Researcher: This site on an AsnC family transcriptional regulator from Pseudomonadota is mostly helical and polar, with acidic and basic side chains close together. How can a 66-residue minibinder satisfy such a mixed surface?

The target: MHLTRYTDYSLRTLIYLGTRPEKLATIGEIATYHDISRNHLMKVVHQLGANGYIDTLRGKGGGIRLARPPKQIVVGDVVRSMEENMDIVACFQPDFNACVLAPACRLKTAMSEALQSFLATLDLYTLADLIGEQQKDMK

The starting binder: SRRERIKRRIELLEKLLASATARYQRIRKYGKPNDATQKQLRQAESDMEMFSSNLREAKEAYAAEQ

A model of the two together, with the target as the first chain:
Amino acid sequence: MHLTRYTDYSLRTLIYLGTRPEKLATIGEIATYHDISRNHLMKVVHQLGANGYIDTLRGKGGGIRLARPPKQIVVGDVVRSMEENMDIVACFQPDFNACVLAPACRLKTAMSEALQSFLATLDLYTLADLIGEQQKDMK
Amino acid sequence: SRRERIKRRIELLEKLLASATARYQRIRKYGKPNDATQKQLRQAESDMEMFSSNLREAKEAYAAEQ
Repeated sequence: MHLTRYTDYSLRTLIYLGTRPEKLATIGEIATYHDISRNHLMKVVHQLGANGYIDTLRGKGGGIRLARPPKQIVVGDVVRSMEENMDIVACFQPDFNACVLAPACRLKTAMSEALQSFLATLDLYTLADLIGEQQKDMK
Repeated sequence: SRRERIKRRIELLEKLLASATARYQRIRKYGKPNDATQKQLRQAESDMEMFSSNLREAKEAYAAEQ
């Protein structure tokens, strides 16, 4: 199973912001830090904003920051928001006629449950859990 | 045994139903009033219905496997 690169970039962006809560971050500095193309990161930032994970402040001195406390950002929710209507779901295209082939229908059910178990495991973690073990107390 | 495998699937489905239910509640509480949120709510509701149905079927299969 391969999550999209946008999901990876989304999680990396949120971790970057969560470990640096005091300053607005620019797309440029995040792109440089993670060695990510600006075009891909712009799309990531747009979707994170639409889903309510970040705020974007325009103008001079503007930037990007978390819109929610890290403890309210569930990892599984982020993955679902970036993968909605995307590759995880695309493994079982709607045109796959499981009703015609009963073994194929059971296979689709088993794979769906496996995928949802993967996501449910990620639901056990928040962004706070990810950054809290790397505490800003980095003495 | 097949009965033991069905029991393990029941336990999985109960966890998946609880996870989908909690997700629905989080989206309602924190989601922006936009199309992305509405799609996520519909997906969570669809997941809840699917897991509830699968859970009922698995429990029936477990009872029949005595």

Modeller: It sets two helices and their connecting loop against the site. All structures and outcomes here are computed, not measured. Each mutant is compared with the template, the best design so far.

Researcher: Does L16H, in the binder's first helix, make it a better binder?

Modeller: No, a worse one, by prediction. Leu16 rests against the target's Glu113 and Gln116, and the mutant has no reliable pose. Polar histidine may cover their carbon chains less well.

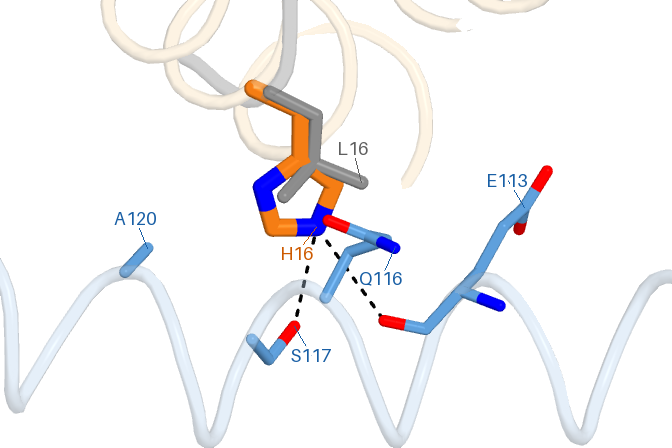
L16H near target Glu113, Gln116, Ser117 and Ala120, with the old side chain gray, the new orange and the target's residues blue. Throughout, dashed lines are the polar contacts of just the one model drawn; only those that persist from model to model count as bonds in the text.

Researcher: What happens to binding with R23K in the first helix and Q40E in the second?

Modeller: It is predicted to drop sharply. In the template, Arg23 lies against the target's Arg80 despite their like charges, and Gln40 hydrogen-bonds to its Asn51. The mutant cannot be placed confidently, and either change could be responsible.

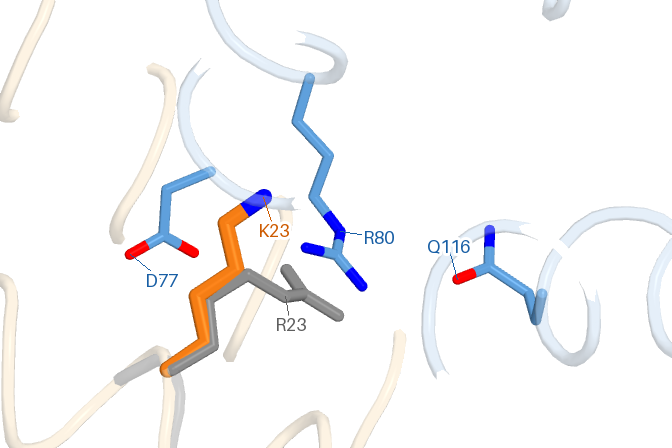
R23K, laid onto the template's pose, near target Asp77, Arg80 and Gln116.

Researcher: Does R26K with K39Q, one per helix, retain, exceed or fall short of the template's binding?

Modeller: It falls far short in the model. Arg26 touches the target's Val74 and forms a salt bridge with its Asp77, while Lys39 only grazes the target. No convincing pose remains. Lysine keeps the charge, so arginine's broad, flat tip may matter.

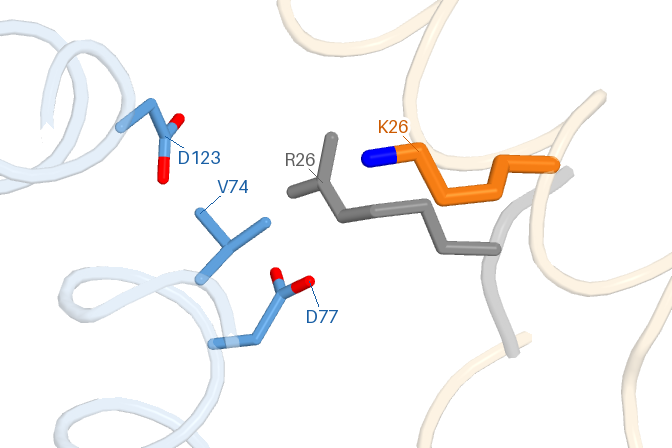
R26K near target Val74, Asp77 and Asp123.

Researcher: Do Q40D and F51L, both in the second helix, improve the binder?

Modeller: Yes, by prediction, and both enter the template. Asp40 gives up the hydrogen bond to the target's Asn51, and Leu51 lacks phenylalanine's steady contact with its Gln116. However, the binder's Arg23 gains a salt bridge to the target's Asp77. Smaller side chains may let the helices settle differently.

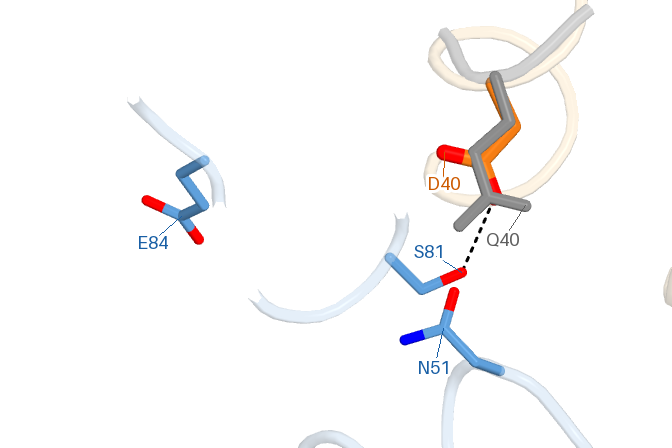
Q40D near target Asn51, Ser81 and Glu84.

Researcher: How does binding respond to L16V and Y30L, in the first helix?

Modeller: It likely falls steeply. Leu16 now lies on the target's Gln116 and Ser117, and Tyr30 on its Gln72. The mutant's placement is uncertain; both replacements are smaller and may not reach.

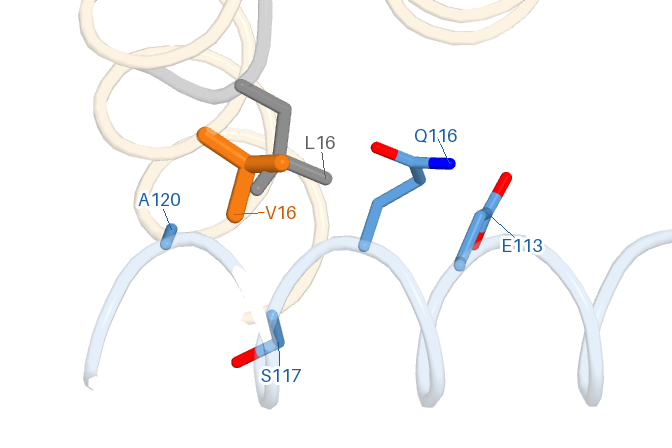
L16V near target Glu113, Gln116, Ser117 and Ala120.

Researcher: Where do R9W and S19L, in the same helix, stand against the template?

Modeller: Far below it in predicted binding. Arg9 pairs with the target's Glu113, and Ser19 hydrogen-bonds to its Asp123. Both changes put greasy groups opposite carboxylates, which may explain why no clear pose emerges.

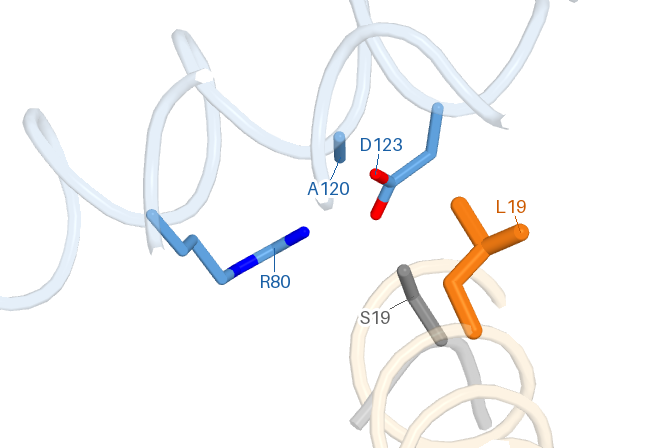
S19L near target Arg80, Ala120 and Asp123.

Researcher: Do R9E and Y30M make a better binder?

Modeller: No, a much worse one, as modelled. Glu9 finds the target's Arg106 but faces the like-charged Glu113, arginine's former partner. Met30 leaves the target's Gln72 and only brushes its Arg68. The binder's Ser19 and Arg26 also lose the target's Asp123, which the new salt bridge apparently cannot offset.

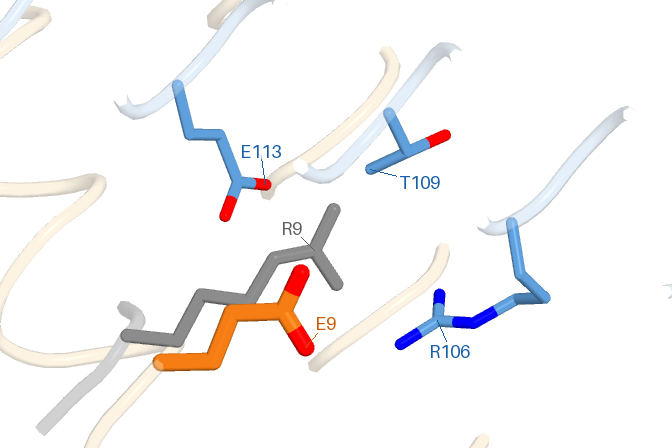
R9E near target Arg106, Thr109 and Glu113.

Researcher: What happens with R9H and Y30E at those positions?

Modeller: Binding is expected to fall heavily, and the pose is unresolved. Mostly neutral histidine is a poor substitute in the salt bridge to the target's Glu113, and glutamate offers its Gln72 no ring. Either could account for the loss.

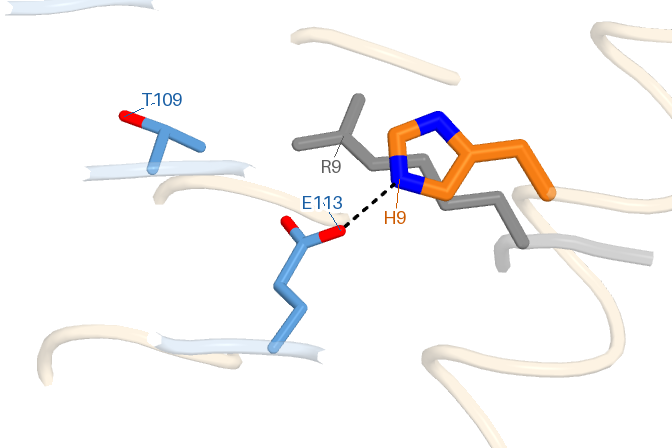
R9H near target Thr109 and Glu113.

Researcher: How does N34Y in the loop, with D47F in the second helix, compare?

Modeller: It falls far short of the template's predicted binding. Asn34 hydrogen-bonds to the backbone of the target's Ala50, while Asp47 skims its Gln116. Two bulky rings may not fit, though there is no trustworthy pose to show it.

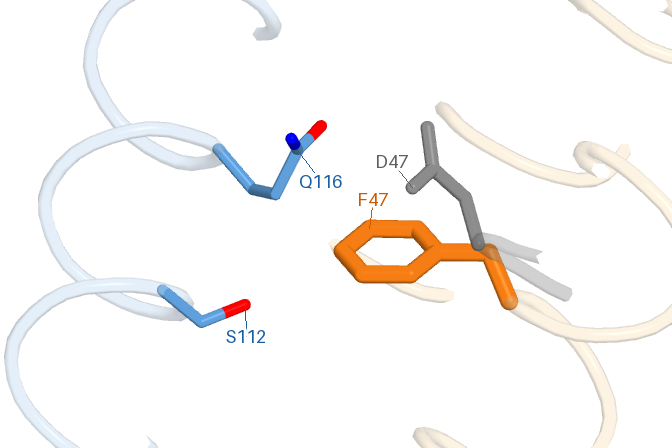
D47F near target Ser112 and Gln116.

Researcher: Is N34T alone an improvement?

Modeller: No, it is predicted to be worse. Thr34 loses the bond to the target's Ala50, and the binder's Lys32 lets go of the target's Gly49 and Gly52. Asparagine's amide seems to hold the whole loop in place.

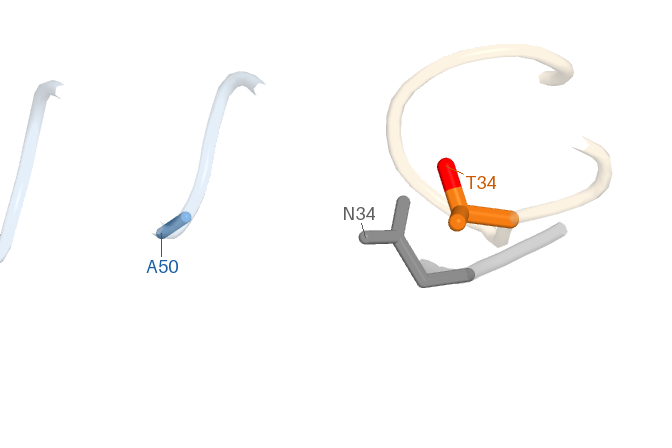
N34T near target Ala50.

Researcher: What does Y30W, late in the first helix, do to binding?

Modeller: Binding likely goes up, and Trp30 joins the template. Both rings lie on the target's Gln72, so no new partner explains the gain. The broader indole may simply cover more surface.

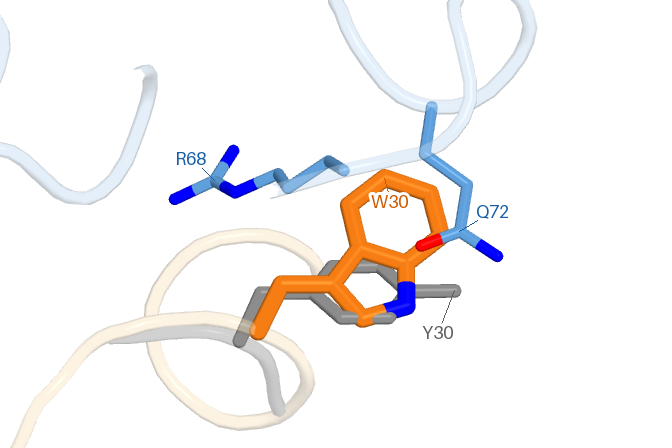
Y30W near target Arg68 and Gln72.

Researcher: Do D47L and M50F, in the second helix, match the new template?

Modeller: They fall well short, by prediction. Leu47 touches the target's Gln116 but cannot make aspartate's hydrogen bond to it. Phe50 abandons that glutamine for the target's Pro94, Thr109 and Ser112. The added nonpolar contact does not appear to compensate.

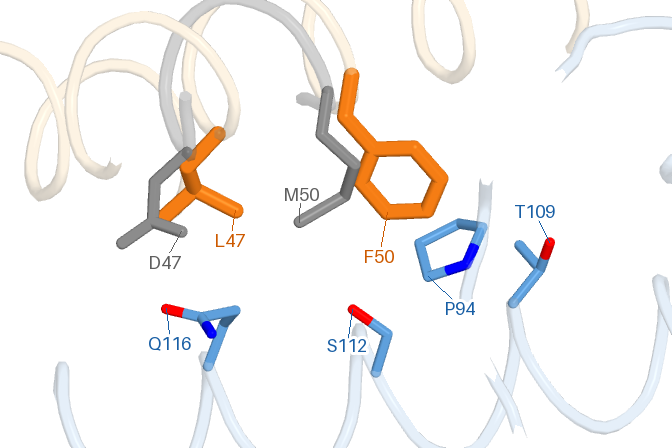
M50F and D47L near target Pro94, Thr109, Ser112 and Gln116.

Researcher: Do R23Q and W30H, in the first helix, help?

Modeller: No, modelled binding is far weaker, with no dependable pose. Glutamine cannot form Arg23's salt bridge to the target's Asp77, and histidine offers its Gln72 a much smaller ring. Both losses may contribute.

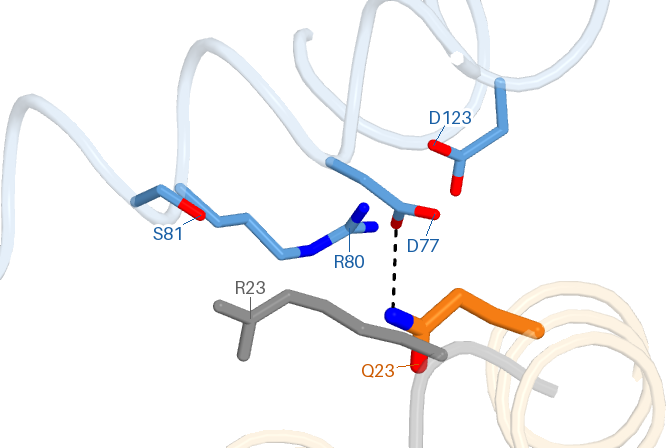
R23Q near target Asp77, Arg80, Ser81 and Asp123.

Researcher: What happens with L12F in the first helix and N34D in the loop?

Modeller: Binding likely drops a long way. Phe12 reaches the target's Ser117, which leucine hardly touches, but Asp34 loses its Ala50, and the binder's Lys32 slips off the target's Gly52. Aspartate has asparagine's shape without its hydrogen-bond donor, a plausible cause.

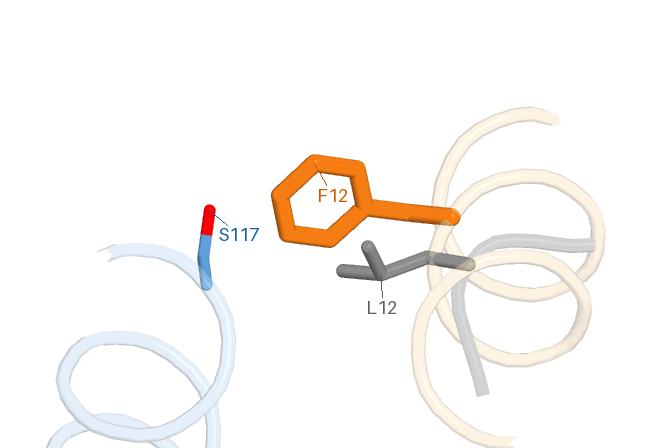
L12F near target Ser117.

Researcher: How do L12H and N54H, one per helix, measure up?

Modeller: They exceed the template's predicted binding, and both are kept. His12, like leucine, only grazes the target's Ser117. His54 preserves the hydrogen bond to the target's Glu113 and adds packing against it and Thr109. The binder's Asp47, Met50 and Leu51 also gain contacts. That points toward His54, although neither change is seen alone.

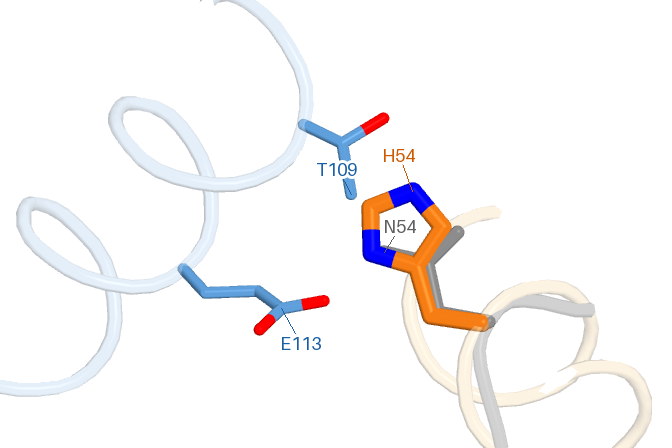
N54H near target Thr109 and Glu113.

Researcher: Do K32Y in the loop and E49R in the second helix improve the binder?

Modeller: No, the prediction is worse. Lys32 bonds to the backbone of the target's Gly49 and lies on its Gly52, whereas Tyr32 makes no lasting contact. Neither does binder position 49, before or after. The binder's Ser19, Asn34 and Asp40 also lose hydrogen bonds, suggesting a loosening beyond the loop.

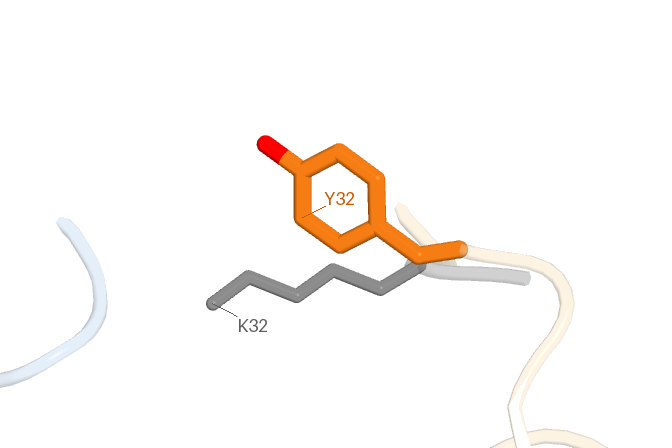
K32Y, with the old binder laid onto the new pose and no target residue close enough to draw.

Researcher: What becomes of binding with K32H and H54K?

Modeller: It is expected to fall sharply. His32 still touches the target's Gly52 but misses the bond to its Gly49. Lys54 forms a salt bridge with the target's Glu113 but gives up the ring's packing. The binder's Asp40 and Asp47 lose hydrogen bonds too, so added charge pairing seems insufficient.

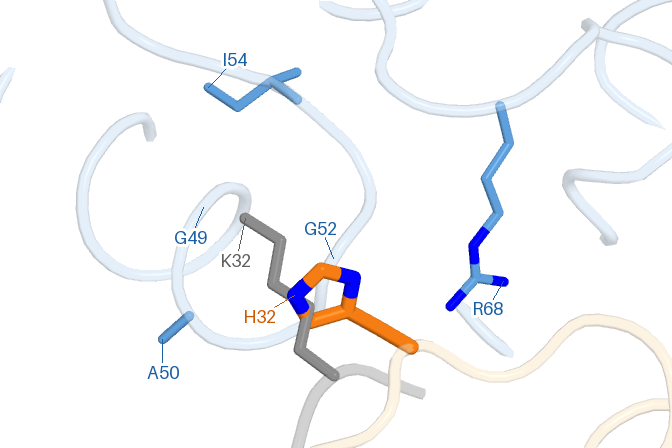
K32H near target Gly49, Ala50, Gly52, Ile54 and Arg68.

Researcher: Do D40Q and L51F, restoring two starting residues, retain the template's binding?

Modeller: They fall far short in the model. Gln40 bonds to the target's Asn51 instead of its Ser81, and Phe51, like leucine, touches its Gln116. The binder's Arg23 loses its salt bridge and Asp47 its hold on that glutamine, supporting the idea that the smaller pair seats the helices better.

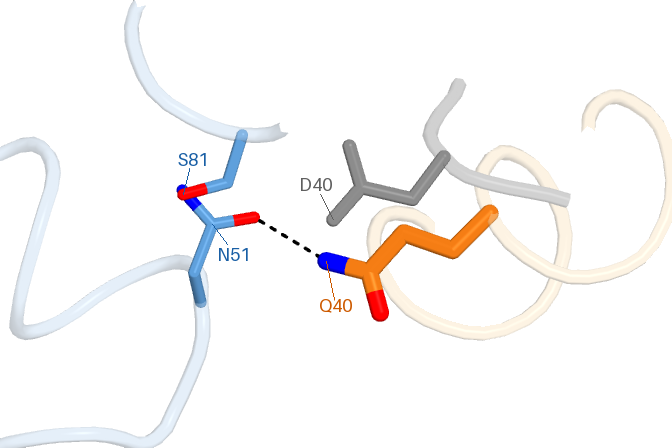
D40Q near target Asn51 and Ser81.

Researcher: Do L13Y and D40N, one per helix, make a better binder?

Modeller: No, a worse one, by prediction. Tyr13 lies on the target's Glu113 as leucine does, while Asn40 switches from its Ser81 to its Asn51. The binder's His12 gains a hydrogen bond, but its Ser19, Arg26 and His54 lose polar contacts. An amide at position 40 may favor a different seating, though tyrosine could share the blame.

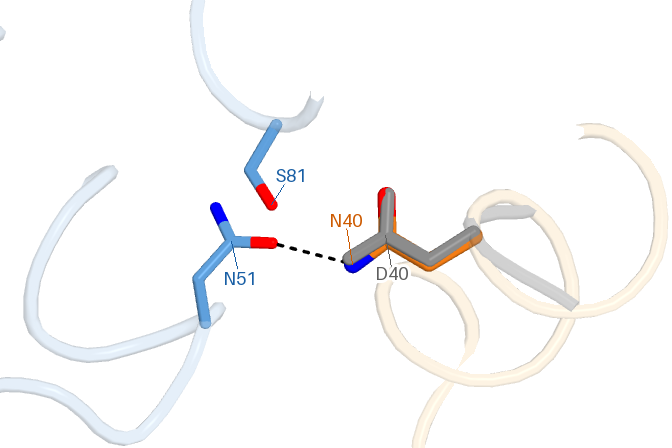
D40N near target Asn51 and Ser81.

Researcher: Which design comes out best?

Modeller: The one carrying L12H, Y30W, Q40D, F51L and N54H. It is predicted to bind far better than the start, with a confidently modelled interface.

Its sequence: SRRERIKRRIEHLEKLLASATARYQRIRKWGKPNDATQKDLRQAESDMEMLSSHLREAKEAYAAEQ

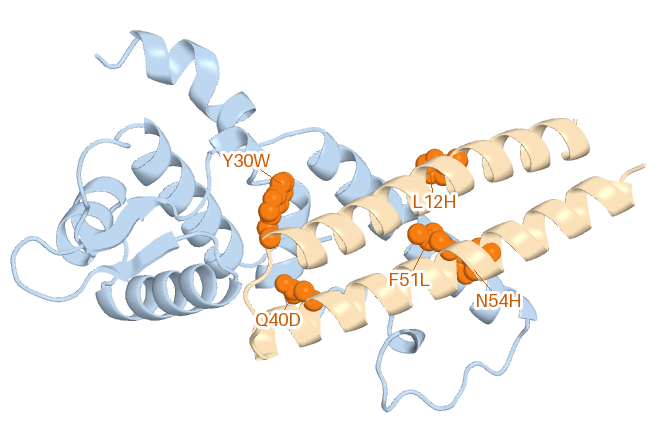
The final complex, with the target pale blue, the binder pale orange and side chains that differ from the start as orange spheres.

Researcher: So what does this target want from a binder?

Modeller: On the first helix, the predictions favor arginines at 9, 23 and 26, facing the target's Glu113, Asp77 and Asp123, with a small donor, Ser19, also bonding to Asp123. They favor leucines at 13 and 16 for packing, and a broad ring at 30 over the target's Gln72. In the loop, Lys32 and Asn34 hold the target's backbone.

On the second helix, they favor Asp40 for the target's Ser81, Asp47, Met50 and Leu51 around its Gln116, and His54 to both pack and hydrogen-bond at its Glu113.

They disfavor replacing the arginines or the loop's hydrogen-bond donors, shrinking the ring at 30, and trading polar bonds for greasy bulk. Most of that evidence comes from paired changes; only the preferences for Leu16, Trp30 and Asn34 rest on single ones.